Scientist: The target is NSFL1 cofactor p47 from Percomorphaceae: MNSLRKRVTPEEFSSCSSFFLFLLLSSSSSSSSSATPELTSAASSAQQDQLDNESQASSLVTLDSSQPVTNIQIRLADGGRLVQRFNYTHRVSDVRQFVVAARPTMAAREFVLMTTFPNKELTDESQTLEQAKLLNAVIVQRLN

The starting binder is a nanobody, numbered sequentially along its chain: EVQLVESGGGLVQAGGSLRLSCVASGIINDDNILAWYRQPPGNERDWVATILKGLTFYADSVKGRFTVSRDNAKNTLYLQMNSLEPEDTATYYCWDNNRKIWGQGTLVTVSS

This is the structural model for those sequences.
């Protein structure tokens, strides 16, 4: 079962970003059974889980390359930035689905999608990206 | 306006199972981001599980024991809870992330 790891905690020495200088451990398996590089393996697994989630999120967007395509930059509440292609006829709700799949723990939180310049909440998520004037836009996730 | 109504809660002994249902008064389909939350007595609501199209996601505390699913023909979201522990005692809520609506909750009590 694919599940997101929880966010950084003080005791999460296997997944916390500031504690993960150990990510540089070699994958060379010449090591004895001395107990071991489990910490390195956990850090690598956490990075792989995030990449897997982002890949799954991209696969949710059914792109028809014979129709107009736009790039949307998404600034996530955790500071991440993603760029994803959509058709003009995709809806703001499709962006919401992408965001949740890329960061599933965000389904745990109420959040809104916003524009920049002007800062405006996207309240009608049934609009297409074209109708909402979001072609090549930056969309921001903000936690409530 | 769509409303969500949970059912299936009750008293169960540790190690037991329950299946919760959440029935929507409107159309639920694969485009809806639906989730289960729980609020233990005296605590904040905690995320339990999410279903989004063909993908499911679980909190670490419930992985391998709980399964979220949906039946779009019945506009119903399910939570199958197995190997229940006293720490699973909570009011369980259904959440529609798109519509930003909550159900009223159903109480699950797991006795030791």
């Amino acid at each position: 079962m694919n599940s997101l790891r929880k966010r950084v905690t003080p005791e999460e020495f296997s997944s916390c970003s500031s504690f993960f200088l150990f990510l540089l451990l070699s994958s060379s398996s010449s090591s004895s059974s001395s107990a071991t590089p489990e910490l390195t393996s956990a850090a690598s697994s956490a990075q792989q889980d995030q990449l897997d989630n982002e890949s799954q999120a991209s696969s949710l967007v059914t792109l028809d390359s014979s129709q107009p395509v736009t790039n949307i930059q998404i600034r996530l509440a955790d500071g991440g930035r993603l760029v994803q292609r959509f058709n003009y006829t995709h809806r703001v709700s499709d962006v919401r689905q992408f965001v949740v799949a890329a960061r599933p723990t965000m389904a745990a939180r109420e959040f809104v999608l916003m524009t920049t310049f002007p800062n405006k909440e996207l309240t009608d998520e049934s609009q297409t990206l074209e109708q909402a004037k979001l072609l090549n836009a930056v969309i921001v996730q903000r936690l409530n | 306006e769509v409303q969500l109504v949970e059912s299936g809660g009750g008293l169960v002994q540790a190690g037991g199972s329950l299946r919760l249902s959440c029935v929507a008064s409107g159309i639920i389909n694969d485009d809806n981001i639906l989730a289960w939350y729980r609020q233990p007595p005296g605590n904040e609501r905690d995320w339990v599980a999410t279903i989004l199209k063909g993908l499911t996601f679980y909190a670490d505390s419930v992985k391998g024991r709980f399964t979220v699913s949906r039946d779009n023909a019945k506009n119903t979201l399910y939570l199958q809870m197995n190997s229940l522990e006293p720490e699973d005692t909570a009011t369980y809520y259904c959440w529609d992330n798109n519509r930003k609506i909550w159900g009223q909750g159903t109480l699950v009590t797991v006795s030791s």

Colleague: All structures here are computed rather than measured, and every verdict on binding is a prediction from the modelled interface.

Scientist: Does N29→T + G54→R strengthen binding to the target?

Colleague: Yes, it is predicted to, and this becomes the running best. In CDR2, G54 has no steady contact, whereas arginine reaches out to hydrogen-bond with the target's S59. Position 29 in CDR1 makes no lasting contact either way. The new bond may help, but neither replacement is tested alone.

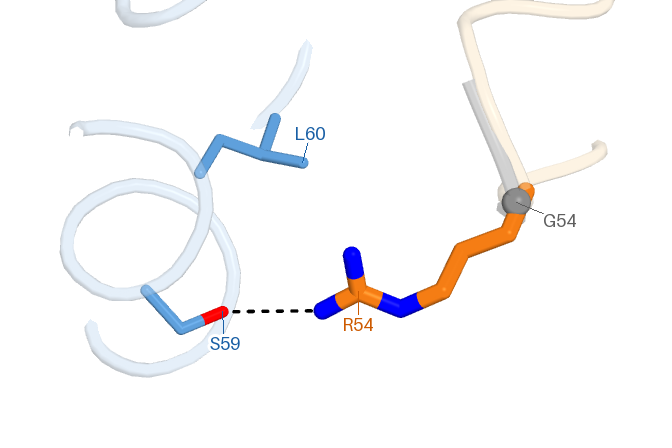
G54→R beside the target's S59 and L60, with the old side chain gray, the new one orange and target residues blue. Each close-up shows one of several predicted models, with close polar atoms joined by dashes; the text goes by what most predictions agree on, which may be fewer bonds.

Scientist: How does the I33→L + K53→R + L55→I + K100→R variant stack up against the running best?

Colleague: Behind it in predicted binding. The pose shifts, and R100 in CDR3 forms a salt bridge with the target's E125, though it remains near the like-charged R96. Meanwhile L33 in CDR1 loses the target's R96, I55 in CDR2 loses Q56, and position 53 trades its hydrogen bond to Q97 for one to the L60 backbone. The lost contacts may outweigh the new ones.

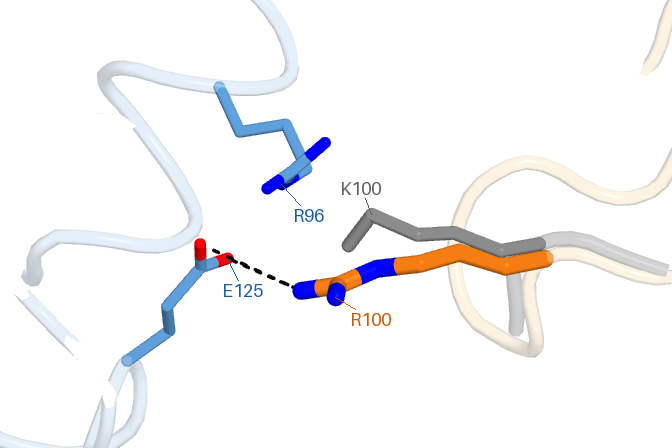
K100→R with the target's R96 and E125, the old binder laid onto the new pose.

Scientist: What consequence does D31→N + L52→V + K53→R + N98→P have for binding?

Colleague: Predicted binding becomes stronger, and all four are carried forward. R53 keeps lysine's hydrogen bond to the target's Q97 and adds a salt bridge to D94. The smaller V52 lies against the target's L60, Q97 and A101, giving up V100. N31 retains the backbone bond to Q97, and P98 has no steady contact. As the pose shifts, the binder's Y37, W47 and T50 gain hydrogen bonds to the target's backbone at P104 and T105, so the benefit may be widely shared.

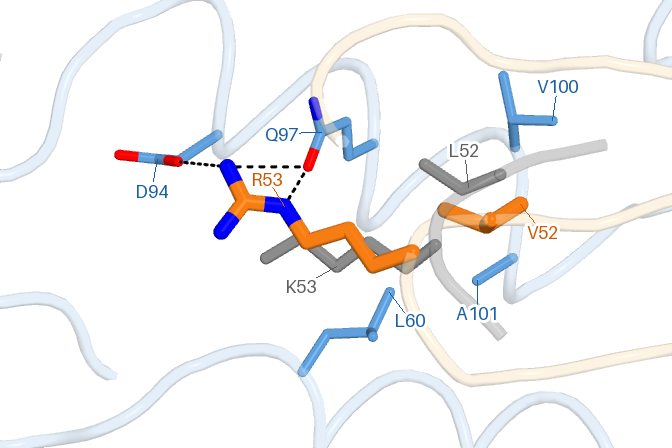
L52→V and K53→R among the target's L60, D94, Q97, V100 and A101.

Scientist: Does I28→L strengthen binding?

Colleague: No, predicted binding stays about the same, so I28 remains. Neither isomer at this CDR1 position holds a contact with the target.

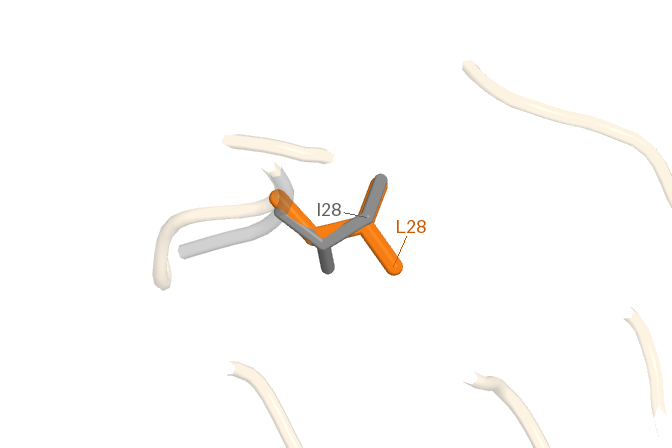
I28→L, with no target residue close enough to be drawn.

Scientist: Where does V52→L + R53→Y stand against the running best?

Colleague: Far behind it, by prediction. Tyrosine rests on the target's L60 but gives up the D94 salt bridge and the Q97 hydrogen bond. L52 loses the target's A101, and the binder's R54 lets go of S59. A neutral ring probably suits this acidic, polar patch poorly, though the larger leucine may share the blame.

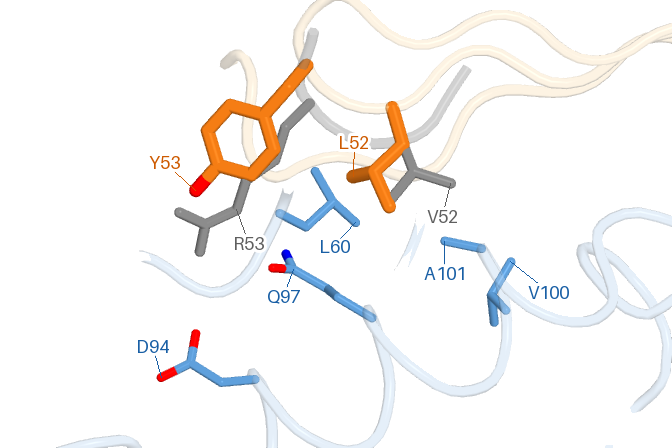
V52→L and R53→Y near the target's L60, D94, Q97, V100 and A101.

Scientist: What does N31→H + F57→Y do to binding?

Colleague: Binding becomes much weaker in the prediction. H31 keeps the backbone bond to the target's Q97. In CDR2, F57 lies against the target's N53, A101 and P104; tyrosine loses N53, and the binder's V52 loses A101. The added hydroxyl may fit badly, although histidine's effect cannot be separated from it.

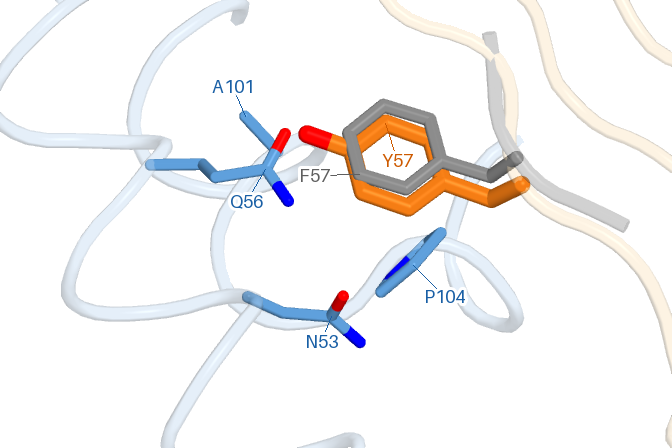
F57→Y beside the target's N53, Q56, A101 and P104.

Scientist: Does R54→L improve binding?

Colleague: No, it is expected to stay about the same, and R54 is kept. Leucine gives up the hydrogen bond to the backbone of the target's S59, while the binder's R53 picks up contact with L60. So the S59 bond appears dispensable, whatever its part in the earlier gain.

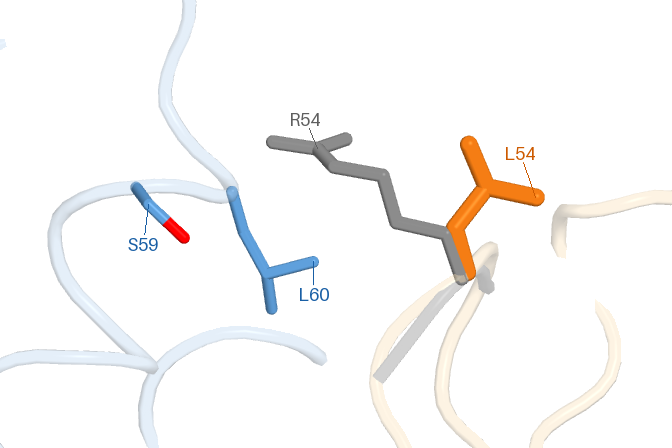
R54→L next to the target's S59 and L60.

Scientist: How does the R99→Y variant compare with the running best?

Colleague: It is predicted to be ahead, and becomes the new running best. Neither residue at this CDR3 position touches the target steadily, but the binder's W95 gains packing against the target's E110. Tyrosine may act indirectly by settling the loop, though the contacts do not establish that.

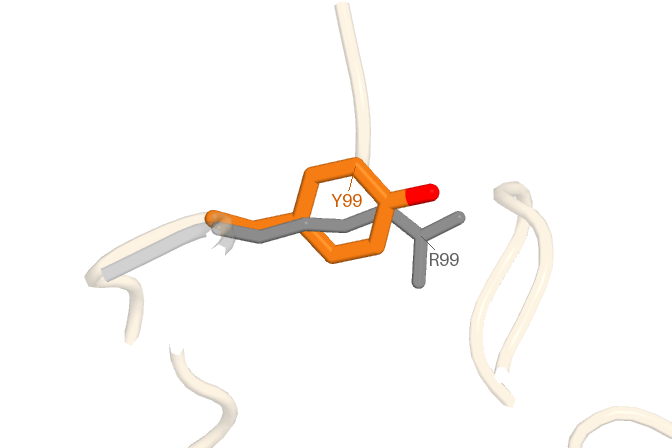
R99→Y, with no target residue near enough to be shown.

Scientist: What consequence does V52→E + W95→F have?

Colleague: Predicted binding becomes far weaker. E52 keeps valine's partners and adds a hydrogen bond to the backbone of the target's A101, but it puts a charge against the nonpolar L60 and A101, which is probably costly. In CDR3, phenylalanine lacks the ring NH of tryptophan, and position 95 loses both its bond to the target's A107 backbone and its contact with E110. Either replacement could be responsible.

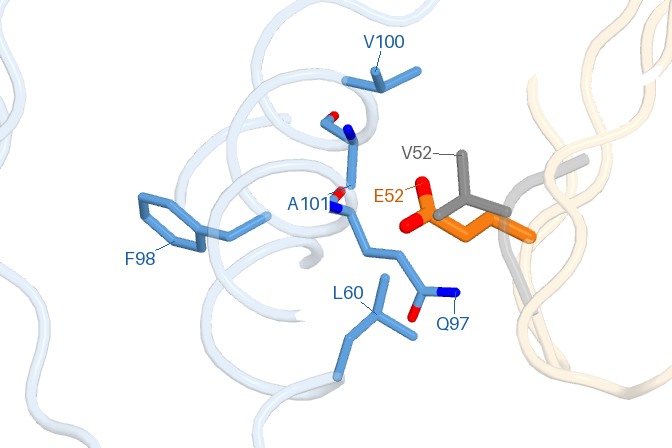
V52→E among the target's L60, Q97, F98, V100 and A101.

Scientist: Does N31→D + R53→K strengthen binding?

Colleague: No, the prediction is about level, and the running best stands. D31 keeps the backbone bond to the target's Q97. K53 lies against the target's L60 and Q97 without the D94 salt bridge, and the binder's W95 loses E110. Neither lost contact seems essential here, and lysine at least preserves a long, positive side chain.

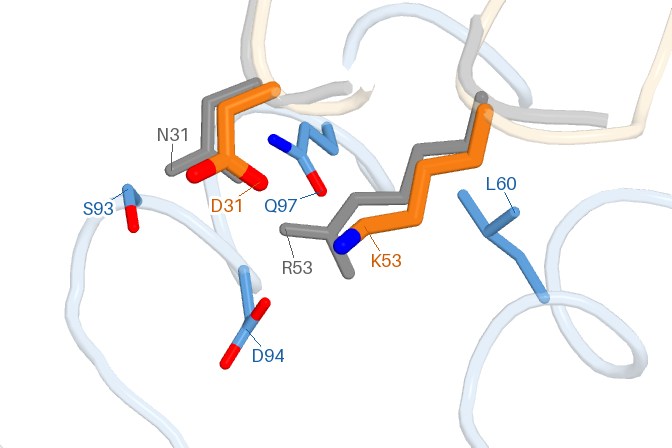
R53→K and N31→D with the target's L60, S93, D94 and Q97.

Scientist: How does D30→N + T50→Y + R53→K + F57→Y stack up?

Colleague: Far behind in the prediction, with no reliable placement on the target, so new contacts cannot be read. In the running best, D30 only grazes the target's Q97, while T50 in CDR2 bonds to the P104 backbone and sits against P104 and A107. Tyrosines at 50 and 57 might crowd that target loop, but four simultaneous changes leave the cause open.

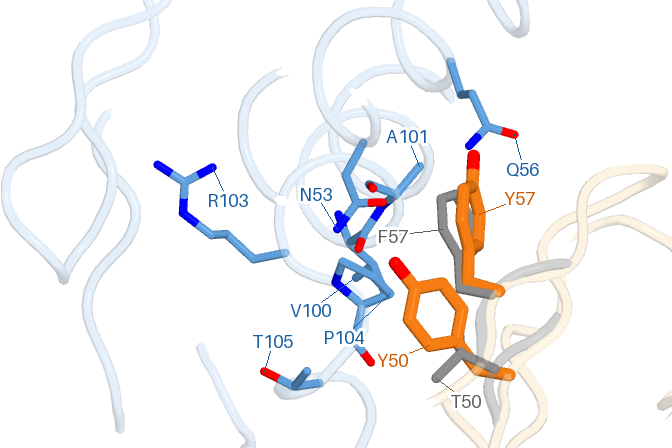
T50→Y and F57→Y near the target's N53, Q56, A101, P104 and T105, the variant laid onto the earlier design's pose.

Scientist: What effect does I33→L + R53→T + R54→S + F57→Y have on binding?

Colleague: It is predicted to become much weaker, again without a trustworthy pose. The replacements alter I33's fit against the target's R96, Q97 and V100, remove the arginines that reach D94 and S59, and change the ring beside P104. Every variant so far with Y57 falls far behind, which casts suspicion on it without isolating it.

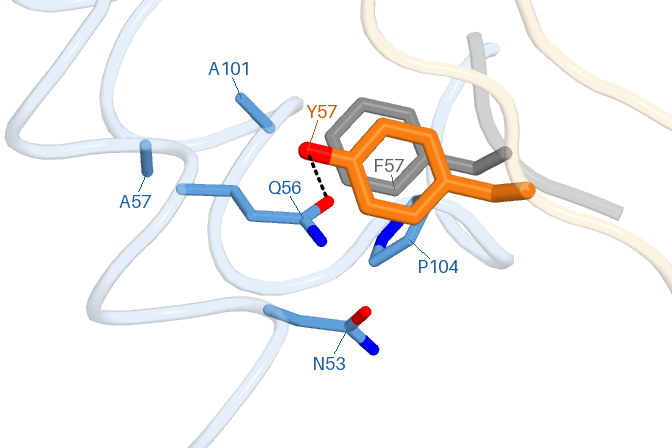
F57→Y with the target's N53, Q56, A57, A101 and P104.

Scientist: Does R54→P + Y99→R strengthen binding?

Colleague: No, predicted binding gets far weaker. P54 loses the bond to the target's S59 and only brushes L60. R99 has no steady contact, and the binder's I33 and W95 lose R96 and E110, despite a new salt bridge from the binder's K63 to D49. Since leucine is tolerated at 54, the likelier causes are proline's constraint on the CDR2 backbone and the undoing of the gain from Y99.

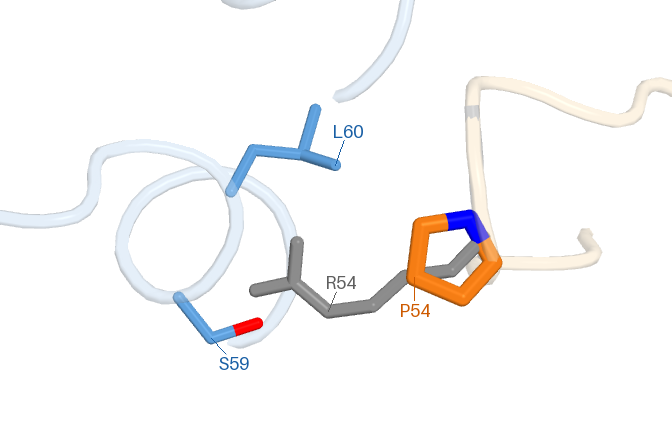
R54→P beside the target's S59 and L60.

Scientist: How does N31→R + I33→V + L55→M + F57→L fare against the running best?

Colleague: It is predicted to fall far behind, and its position on the target is uncertain. In the running best, I33, L55 and F57 cover much of the target's helical surface, including V100, L60 and Q56. Shrinking two and making the third more flexible may spoil that fit, and R31 could also contribute.

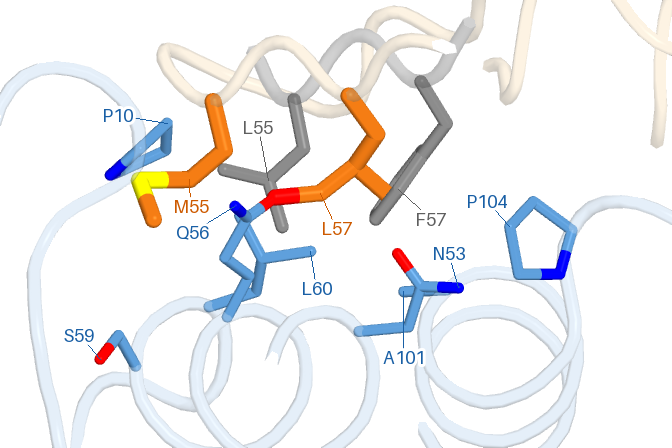
F57→L and L55→M near the target's N53, Q56, S59, L60, A101 and P104.

Scientist: What follows from N31→S + R53→Q + L55→V + N97→K?

Colleague: Predicted binding becomes weaker, despite new hydrogen bonds. S31 bonds to the target's D94, Q53 to Q97 and the L60 backbone, and the binder's K97 in CDR3 to the A107 backbone. V55 keeps leucine's partners. However, the D94 salt bridge goes, the pose shifts, I33 loses the target's V100, and framework Y37 loses its bonds to T105 and A108. The new polar contacts apparently fail to compensate.

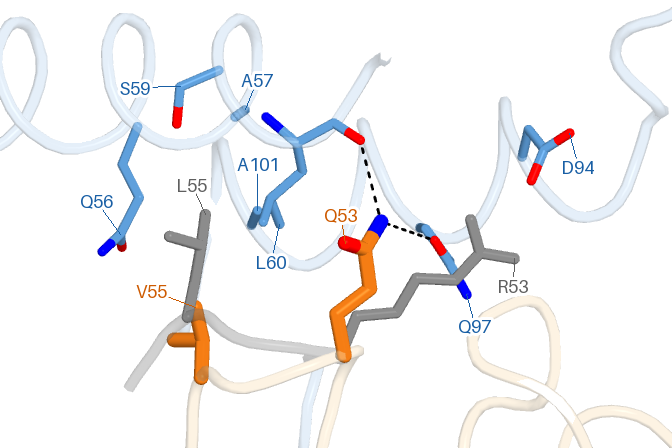
L55→V and R53→Q among the target's Q56, S59, L60, D94, Q97 and A101.

Scientist: Does N31→D + V52→L strengthen binding?

Colleague: No, it is predicted to get weaker. D31 keeps the backbone bond to the target's Q97, L52 touches the same L60, Q97 and A101 as valine, and the binder's W95 loses E110. Both D31 and that loss also appear in the roughly level variant with K53, which hints that leucine's bulk is the problem, though the contacts do not settle it.

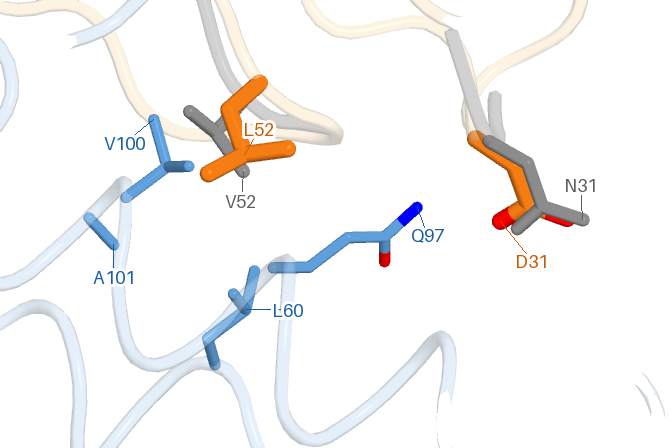
V52→L and N31→D with the target's L60, Q97, V100 and A101, the old binder laid onto the new pose.

Scientist: Which design is best overall?

Colleague: The one carrying N29→T + D31→N + L52→V + K53→R + G54→R + N98→P + R99→Y. It has a confidently modelled interface and is predicted to bind far better than the start: EVQLVESGGGLVQAGGSLRLSCVASGIITDNNILAWYRQPPGNERDWVATIVRRLTFYADSVKGRFTVSRDNAKNTLYLQMNSLEPEDTATYYCWDNPYKIWGQGTLVTVSS

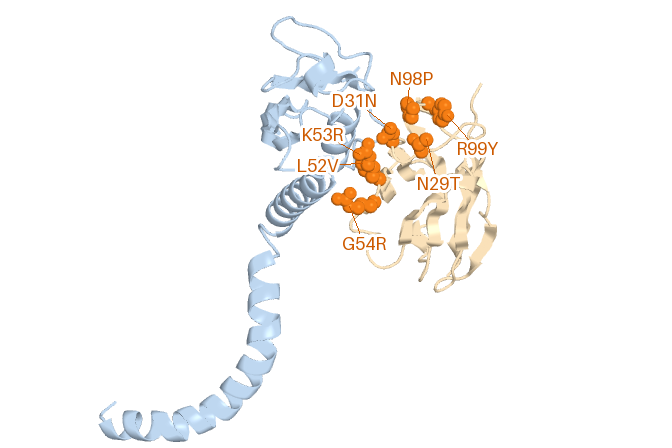
The final complex, with the target pale blue, the binder pale orange and side chains that differ from the start as orange spheres.

Scientist: What does this target want from a binder?

Colleague: The predictions favor close, mostly nonpolar packing on its helical surface around Q56, L60, Q97, V100 and A101, supplied by the binder's I33, a compact V52, L55 and F57. They favor a long, positive side chain at binder position 53, near the target's D94 and Q97, with arginine or lysine serving. The target's loop from P104 to E110 offers backbone hydrogen bonds and packing to the binder's Y37, W47, T50 and W95. Binder position 31 bonds through its backbone and accepts asparagine or aspartate, 54 accepts arginine or leucine, and 99 favors tyrosine over arginine without direct contact.

The predictions argue against a charge or extra bulk at binder position 52, neutral residues at 53, proline at 54, tyrosine at 50, and replacing F57 or W95. Those warnings come from combined replacements, so each is tentative. An added hydrogen bond or salt bridge does not by itself improve predicted binding, especially when existing packing is lost.